Interviewer: The target is 4-carboxy-2-hydroxymuconate-6-semialdehyde dehydrogenase from Pseudomonadota.

Target sequence: MNGLNVAVIGAGKMGREHIKAFQAIDGVKVTGLFSRTKTTAEQMAKEFNIPCVTDSVADLYEKSAAHLVVVAVPELQANSIAKACFQHNWNVLLEKPAGYDLRDANDIAEAALQARGQVFVALNRRFYSSALTILSDLNANNDAKRYIHIQDQQSFAEARGCHHPEEVVQKFMYANSIHVIDLIRYFARGEVTHVQQISPWQQEKSQMVISYIEFDSGDKALYECIWQGPGPWACAVSTAYRRWSMQPLEKACFQNANERIAHEVEMDIKDQQFKAGFYRQAQEVCKAVLGEKSQVITIKESLKTMGLINKIYGV

Starting binder: LDFTDFSMSWYYDDDFDFEEAFEDFLAWLEDQIEEDPDITDEDIIEAFEKFLEFARIMLRRKR

Computed backbone of the complex, before any changes:
């Protein structure tokens, strides 16, 4: 990467993890940081040798000389920060969710049509070495129909105990379930044509939500989520020749049709040295900024995942 | 005190580290105290209570 400058908005844990990932790429510099928490931002800038900490998005753009800004702020701040970033001639990477619900996501995506640069969404689980290995195998056998099974688990009590705003809690499927629901679209060929709610969402009354999803490719998915109880956070992709499983999502195992045993695929070292998926995601974002072919998801494509969440949950 | 600015980044991290999170919490709290002269001792105690509740949940999920 030849002289790419990156700015970061948000000096929390995710901001730190993005800084670590981008700074590890040859020719990439993190040149500016903006956060409302000045003490945290100044400590982080010293830790990572970031030349400036600024008080605004406009000041960040001017002083960082950044080609890319990473936005890692809480869900309810994302809309206003994103719109401020769109006013400047840089590319934008938004942390998920790009909107705290579908309405907010549509508003951000509409504003992104007027952005001066490209707008991407950070769905880091697409860049897990496990996910990349599975997708590569599926694409090498692209004629086989794919059956995707998502097992999700969420807790209102945990979200409230962690002091999320009630607006975010009421829409928590957009904030947290997005990671596993997005894997449905990541692994399936084609576009969603049908969503059948088998066990529909009834807000805080629901213990289990179940939906069946069909794609125009003939691929199919089953989504299930336990809202009040224990459960896995897992993905499986089955074909006639092989079944893949991700539990935890960072690990891939497979079973061939002619075998009774499962084989584990070793995690890439970059998913151990950095927050999983962040290094590969940063590489792919940098490629997109430089006009090269990239796997990073645009805000327009990520909106389809927000739409799928809406069809599953009806909220 | 808006605990959300601190908690949201850590909630979504699969590799919760208590010591790192505690250092971040203290830095965040210092910023709040400096920005708002009306913050009381009770507000500070409440912030620590929220952090401990949050940390207990995050440690349970990690295991």
């Amino acid at each position: 990467m030849n002289g790419l400058n990156v700015a970061v908005i948000g000096a929390g844990k995710m901001g730190r993890e993005h800084i670590k990932a981008f700074q590890a790429i040859d020719g990439v510099k993190v040149t500016g940081l903006f956060s409302r928490t000045k003490t945290t931002a100044e400590q982080m800038a010293k830790e990572f040798n970031i030349p400036c900490v600024t008080d605004s998005v406009a000041d960040l753009y001017e002083k960082s000389a950044a080609h890319l800004v990473v936005v890692a702020v809480p869900e309810l701040q994302a809309n206003s920060i994103a719109k401020a970033c769109f006013q400047h001639n840089w590319n934008v990477l938004l942390e998920k969710p790009a909107g705290y619900d579908l309405r907010d996501a549509n508003d951000i995506a509409e504003a992104a049509l007027q952005a001066r640069g490209q707008v991407f969404v950070a769905l880091n689980r697409r860049f897990y070495s496990s996910a990349l290995t599975i997708l590569s195998d599926l694409n090498a056998n692209n004629d086989a129909k794919r059956y995707i099974h998502i097992q999700d688990q969420q807790s209102f009590a945990e979200a409230r105990g962690c002091h999320h705003p009630e607006e975010v809690v009421q829409k928590f499927m957009y904030a947290n379930s997005i990671h596993v629901i997005d894997l449905i679209r990541y692994f399936a060929r084609g576009e969603v044509t049908h969503v059948q709610q088998i066990s529909p969402w009834q807000q805080e009354k629901s213990q289990m939500v179940i939906s069946y999803i069909e794609f125009d490719s003939g691929d199919k998915a089953l989504y299930e989520c336990i809202w009040q109880g224990p459960g896995p956070w897992a993905c499986a992709v089955s074909t006639a020749y092989r079944r893949w499983s991700m539990q935890p999502l960072e690990k891939a195992c497979f079973q061939n049709a002619n075998e009774r045993i499962a084989h584990e695929v070793e995690m890439d070292i970059k998913d151990q040295q950095f927050k999983a998926g962040f290094y590969r995601q940063a590489q792919e974002v940098c490629k997109a900024v430089l006009g090269e072919k990239s796997q990073v998801i645009t805000i327009k494509e990520s909106l389809k995942t927000m739409g799928l969440i809406n069809k599953i949950y009806g909220v | 005190l808006d605990f959300t600015d601190f908690s949201m980044s850590w909630y979504y991290d699969d590799d919760f580290d208590f010591e790192e999170a505690f250092e971040d919490f203290l830095a965040w709290l210092e910023d709040q105290i400096e920005e708002d002269p009306d913050i009381t001792d009770e507000d500070i105690i409440e912030a620590f209570e929220k952090f401990l509740e949050f940390a207990r949940i995050m440690l349970r999920r990690k295991r």

Designer: Every structure and outcome here is computed, not measured.

Interviewer: The first trial is Phe54Trp, in the binder's third helix, where phenylalanine rests against target Cys162. How does it bind?

Designer: It is predicted to bind about as the starting design does, so the start remains the current lead. Tryptophan also reaches target His163, but the pose shifts and hydrogen bonds elsewhere are lost, perhaps cancelling the gain.

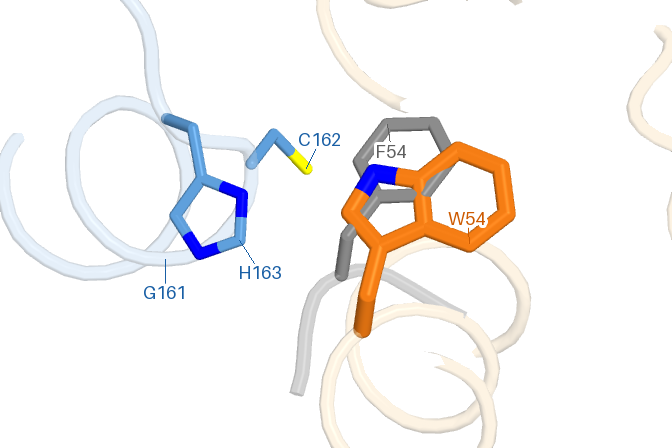
Phe54Trp beside target Gly161, Cys162 and His163, with the old side chain gray, the new one orange and target residues blue. The close-ups each come from a single predicted structure, whose polar contacts are dashed; only those that persist from model to model count as bonds in the text.

Interviewer: Asp13Glu comes with Ile57Met. The loop aspartate forms salt bridges with target Lys13 and Lys275, while the isoleucine touches Glu158, Gly161 and Cys162. What happens to affinity?

Designer: Predicted affinity decreases, and both edits are dropped. The variant has no reliable pose, so contacts cannot tell us which edit is responsible.

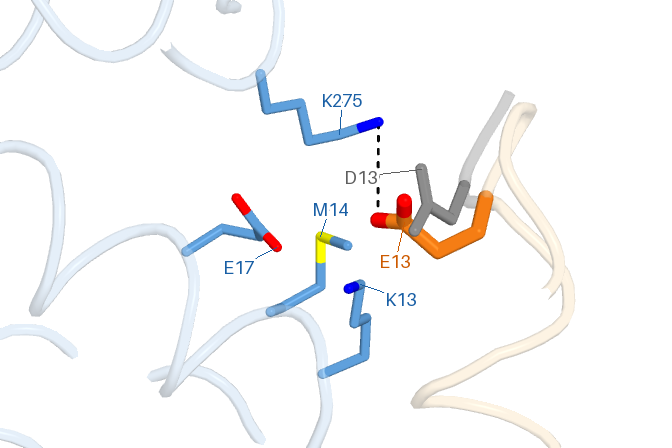
Asp13Glu with target Lys13, Met14, Glu17 and Lys275.

Interviewer: Met8Trp and Ser9Gln are in the first helix. Methionine lies against target Glu75, His164, Pro165 and Val168; serine hydrogen-bonds to the backbone of target Lys13 and Met14. Better, worse or a tie?

Designer: Better, by prediction, and this becomes the current lead. Glutamine keeps serine's partners, while tryptophan moves onto target Met14, Ala72, Val73 and Pro74. A broad ring plausibly suits that nonpolar patch, though the edits aren't tested separately.

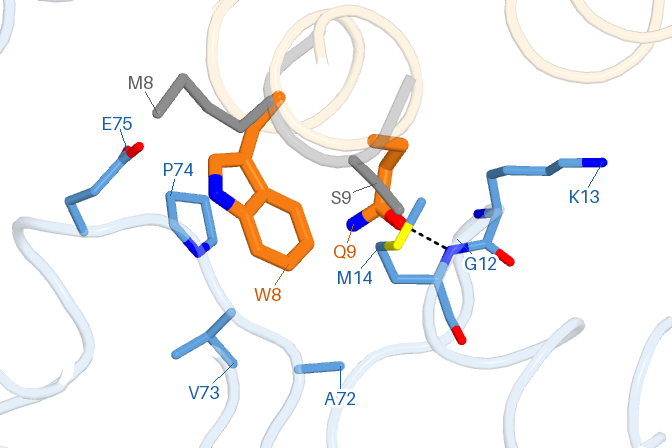
Met8Trp and Ser9Gln with target Gly12 to Met14 and Ala72 to Glu75.

Interviewer: What about Phe3Leu with Asp5Glu? In that same helix, phenylalanine touches target His163 and aspartate hydrogen-bonds to Gln77.

Designer: The pair is modelled to bind more tightly and is carried forward. Leucine keeps the histidine contact, and the longer glutamate lies against target Pro74. Binder Tyr12 and Lys50 gain backbone hydrogen bonds, so the benefit may be partly indirect.

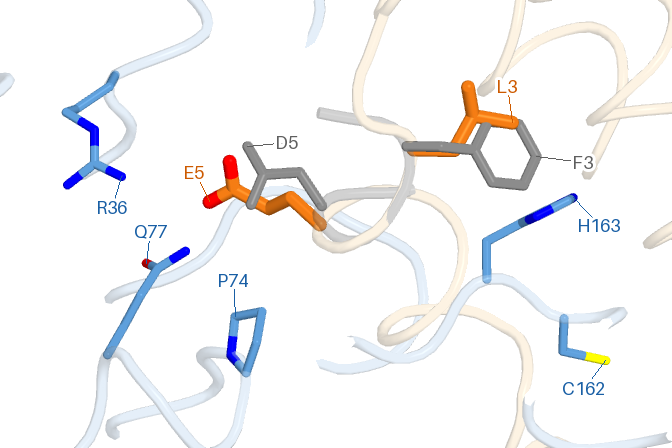
Asp5Glu and Phe3Leu with target Pro74, Gln77 and His163.

Interviewer: Trp10Arg and Phe54Asn replace rings that sit against target Lys13 and Cys162, respectively. What is the effect?

Designer: Expected affinity falls sharply, with no dependable pose, and the current lead stays. Losing two aromatics may strip away nonpolar packing, and arginine could repel the target's lysine.

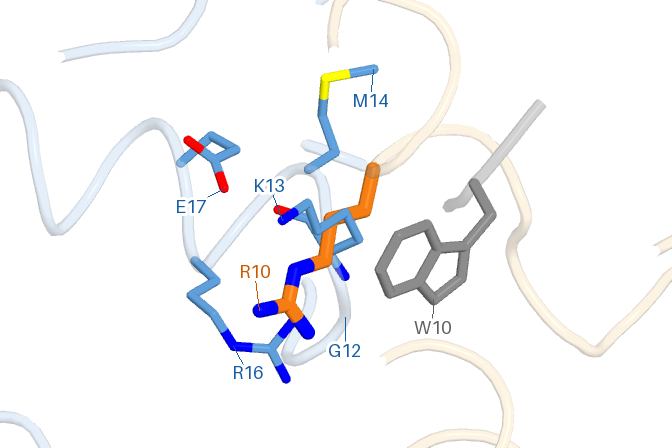
Trp10Arg near target Lys13 and Arg16, with the variant laid onto the earlier design's pose.

Interviewer: Thr4Ile and Tyr11Phe each remove a hydroxyl. Threonine hydrogen-bonds to target His163's backbone; tyrosine bonds to Glu158 and contacts Cys162, His164 and Phe172. The verdict?

Designer: A predicted tie, so neither is kept. Both hydrogen bonds go, but isoleucine touches target His164 and Pro165, and phenylalanine retains the ring contacts. Packing seems more important here than the hydroxyls.

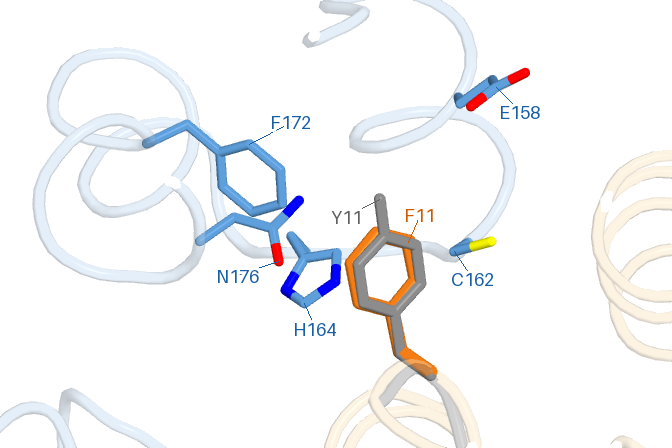
Tyr11Phe with target Glu158, Cys162, His164 and Phe172.

Interviewer: Asp13Thr, alone, replaces the loop residue that forms a salt bridge with target Lys13. How does that compare?

Designer: It is predicted to bind more tightly and becomes the current lead. Threonine only grazes target Lys13 and Lys275, but binder Tyr12 and Asp14 gain hydrogen bonds to the backbone of target Ala175 and Ala276. A small, neutral side chain may let the loop settle better.

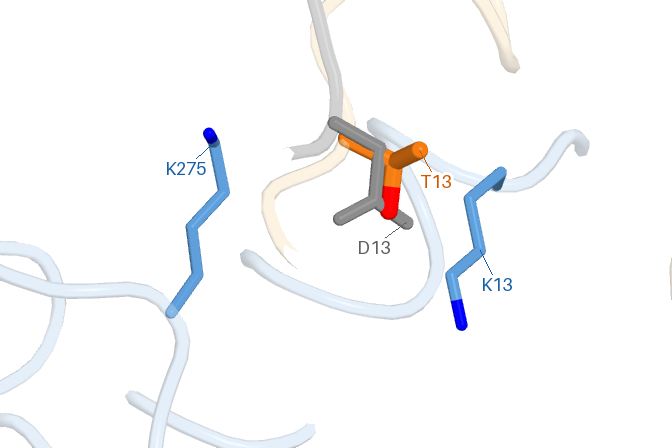
Asp13Thr with target Lys13 and Lys275.

Interviewer: Now Glu35Gln and Glu53Trp. The first glutamate, in the second helix, has no lasting contact; the other, in the third, touches target Gly161. Does affinity move?

Designer: Not discernibly in the prediction, so both are left behind. Glutamine bonds to target Arg36's backbone, but tryptophan still meets only Gly161, suggesting its bulk has little to grip.

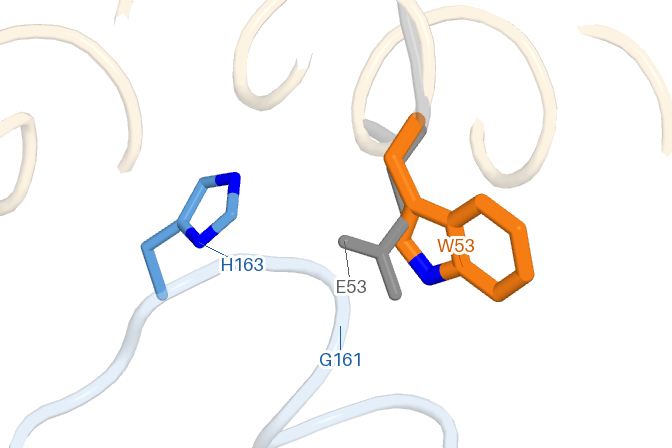
Glu53Trp with target Gly161 and His163.

Interviewer: Tyr12Leu is paired with Asp31Asn. The loop tyrosine contacts target Met14, Lys96 and His164, and hydrogen-bonds to Glu75 and Ala175. The second-helix aspartate bonds to target Lys38's backbone and to Thr39. How do they rate?

Designer: Far worse in the model, with no trustworthy pose, and they are discarded. Leucine has neither tyrosine's reach nor its hydroxyl, making it a likely culprit, though asparagine could contribute.

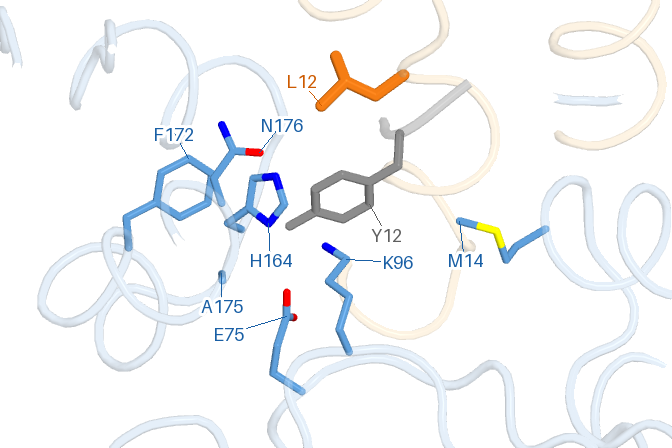
Tyr12Leu with target Met14, Glu75, Lys96, His164 and Ala175, with the variant laid onto the earlier design's pose.

Interviewer: Asp31Tyr replaces that same hydrogen-bonding aspartate, alongside Glu53Gln next to target Gly161. How does this variant bind?

Designer: Much like the current lead, by prediction, so nothing changes. Tyrosine gives up the aspartate's bonds but touches target Thr37 and bonds to Arg36's backbone, while glutamine stays on Gly161. Asp31 looks replaceable, which strengthens the suspicion about losing Tyr12.

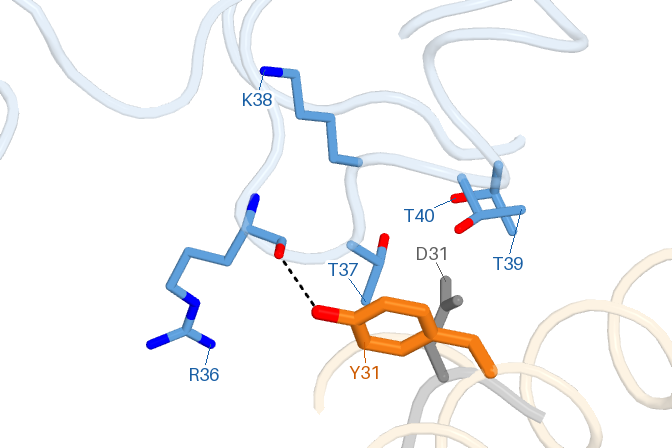
Asp31Tyr with target Arg36 to Thr40.

Interviewer: Consider Tyr11Asn with Asp14Tyr. The ring contacts target Cys162, His164 and Phe172. The loop aspartate pairs with Lys275 and bonds to Ala276, but sits near negative Glu250.

Designer: Computed affinity drops steeply, and the current lead stands. Asparagine makes hydrogen bonds to target Cys162 and His164 but loses Phe172, while the new tyrosine merely brushes Trp233. Either the missing ring or the missing salt bridge could account for it.

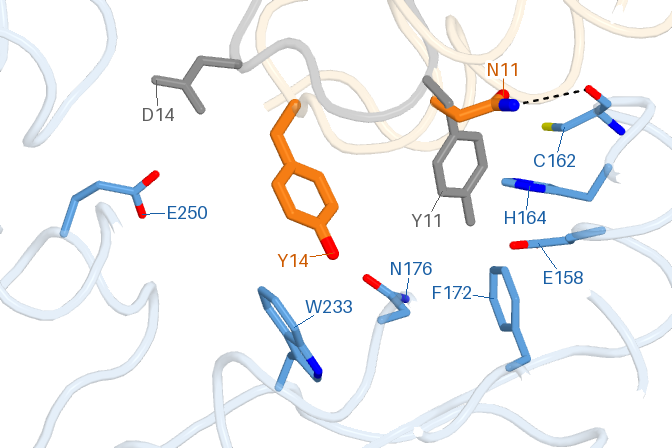
Tyr11Asn and Asp14Tyr with target Cys162, His164, Phe172, Trp233 and Glu250.

Interviewer: And Gln9Lys with Glu53Arg? In the current lead, glutamine hydrogen-bonds to the backbone of target Gly12 through Gly15 and Ala72, and glutamate touches Gly161.

Designer: Predicted to be much worse, so neither stays. Lysine loses most of that network, probably because its charged tip only donates hydrogen bonds, whereas an amide also accepts them. Arginine hardly reaches target Gly161. Binder position 53 has tolerated other residues, which points toward the lysine, although both edits add positive charge.

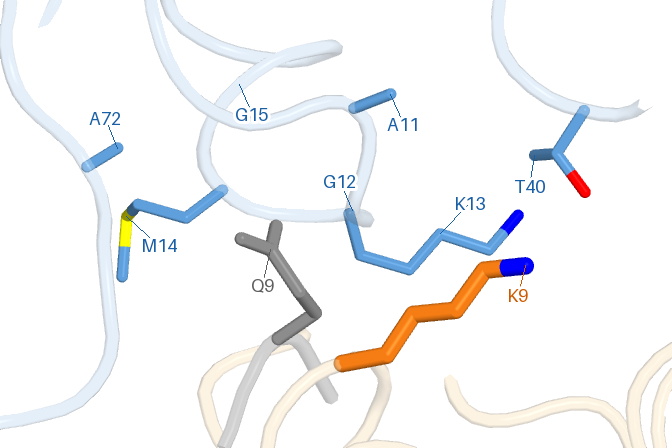
Gln9Lys with target Gly12 to Gly15 and Ala72.

Interviewer: Ala27Gln, in the second helix, comes with Phe54Trp. Alanine touches target Thr39, and phenylalanine Cys162. How does the pair bind?

Designer: More weakly, the model suggests, and it is set aside. Glutamine reaches target Thr40 and bonds to Gln43, and tryptophan adds His163, but binder Thr4 and Glu5 lose contacts. Phe54Trp alone tied in the starting design, so the larger residue at 27 may be nudging the binder out of place.

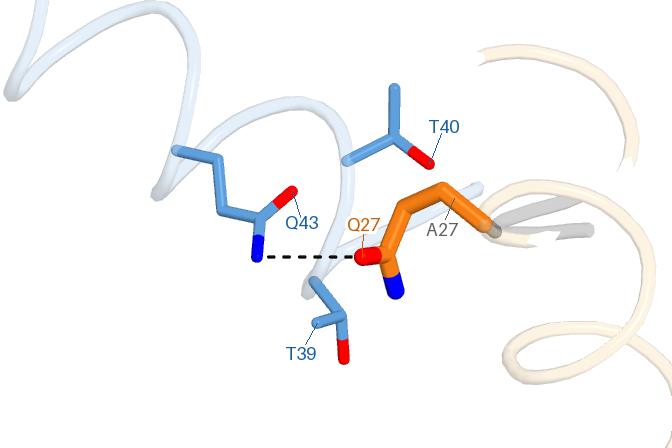
Ala27Gln with target Thr39, Thr40 and Gln43.

Interviewer: Ser7Phe and Phe54Leu both alter contacts with target Cys162: the first-helix serine bonds to its backbone, and the phenylalanine leans on it. What follows?

Designer: Predicted affinity decreases, so the current lead holds. Leucine keeps the cysteine contact, while the new phenylalanine touches target His163 and cannot make serine's bond. That loss or the smaller side chain at 54 may be the cost.

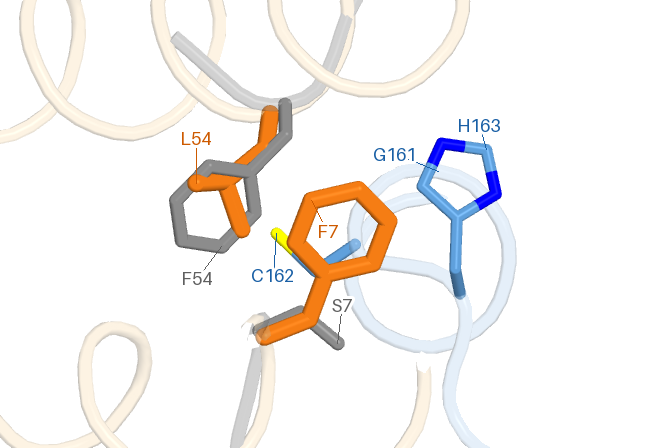
Phe54Leu and Ser7Phe with target Gly161, Cys162 and His163.

Interviewer: Trp10Glu puts an acid where the ring lies against target Lys13. Which way does it go?

Designer: Worse, as modelled, and it isn't adopted. Glutamate bonds to the backbone of target Lys13 and Met14, but the pose shifts and binder Thr4 and Glu5 leave target Pro74. With either charge here appearing in a poorer design, the ring probably helps seat the helix.

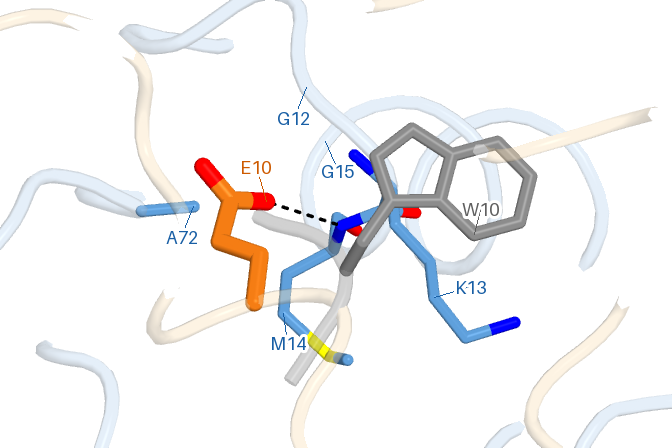
Trp10Glu with target Gly12 to Gly15 and Ala72.

Interviewer: Glu30Ser and Arg61Glu change residues in the second and third helices that just skim target Thr39 and Glu158, respectively. Any difference?

Designer: The variant is expected to bind about as the current lead does, and isn't kept. Neither new residue makes a steady contact, so these positions seem peripheral.

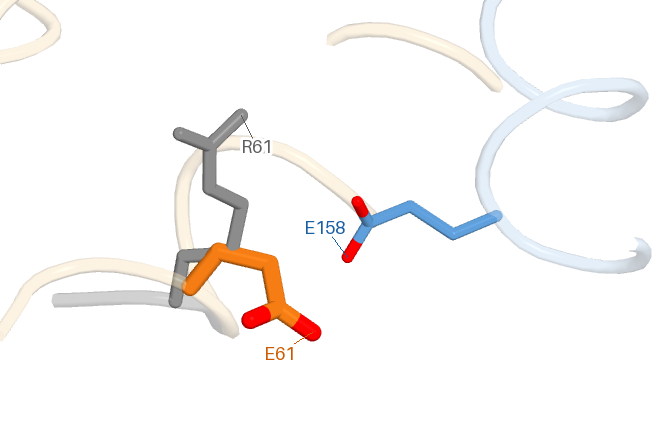
Arg61Glu with target Glu158.

Interviewer: Glu20Asp shortens a second-helix side chain that forms salt bridges with target Lys13 and Arg16. What does that do to affinity?

Designer: There is no clear predicted effect, and the current lead stays. Aspartate loses both bridges, but binder Asp15 picks up target Lys13, which may compensate.

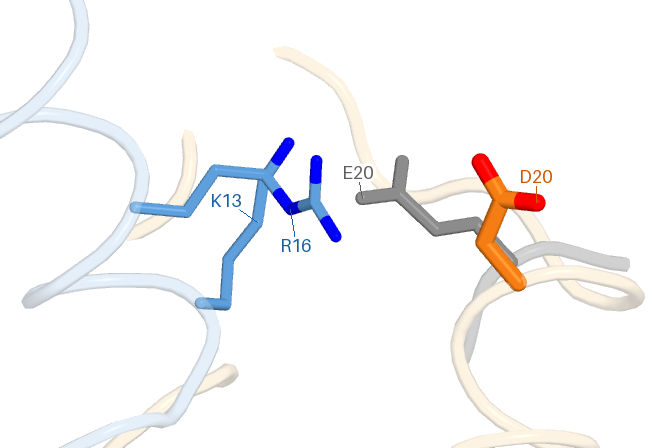
Glu20Asp with target Lys13 and Arg16.

Interviewer: Which design is best overall?

Designer: The one carrying Phe3Leu, Asp5Glu, Met8Trp, Ser9Gln and Asp13Thr. It is predicted to bind far better than the start, with a confidently modelled interface.

Final binder: LDLTEFSWQWYYTDDFDFEEAFEDFLAWLEDQIEEDPDITDEDIIEAFEKFLEFARIMLRRKR

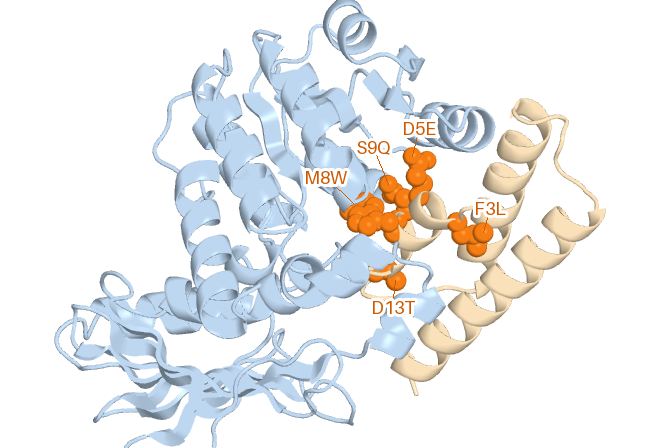
The final complex, with the target pale blue, the binder pale orange and side chains that differ from the start as orange spheres.

Interviewer: So what does this target want from a binder?

Designer: The predictions favor an interface carried by the first helix and the loop after it. That means tryptophan at binder position 8 against target Met14 and Ala72 to Pro74, and glutamine at 9 bonding to the backbone of target Gly12 to Gly15. Aromatics suit 10 and 11, and tyrosine at 12 supplies both packing and hydrogen bonds. Threonine beats aspartate at 13, while aspartate at 14 pairs with target Lys275. Leucine at 3 and glutamate at 5 help as a pair.

They also favor keeping 7 and 27 small and 54 aromatic, whereas 20, 30, 31, 35, 53 and 61 look more forgiving. Avoid charge at 10, lysine at 9, and losing the rings at 11 and 12, remembering that most of this evidence comes from paired edits.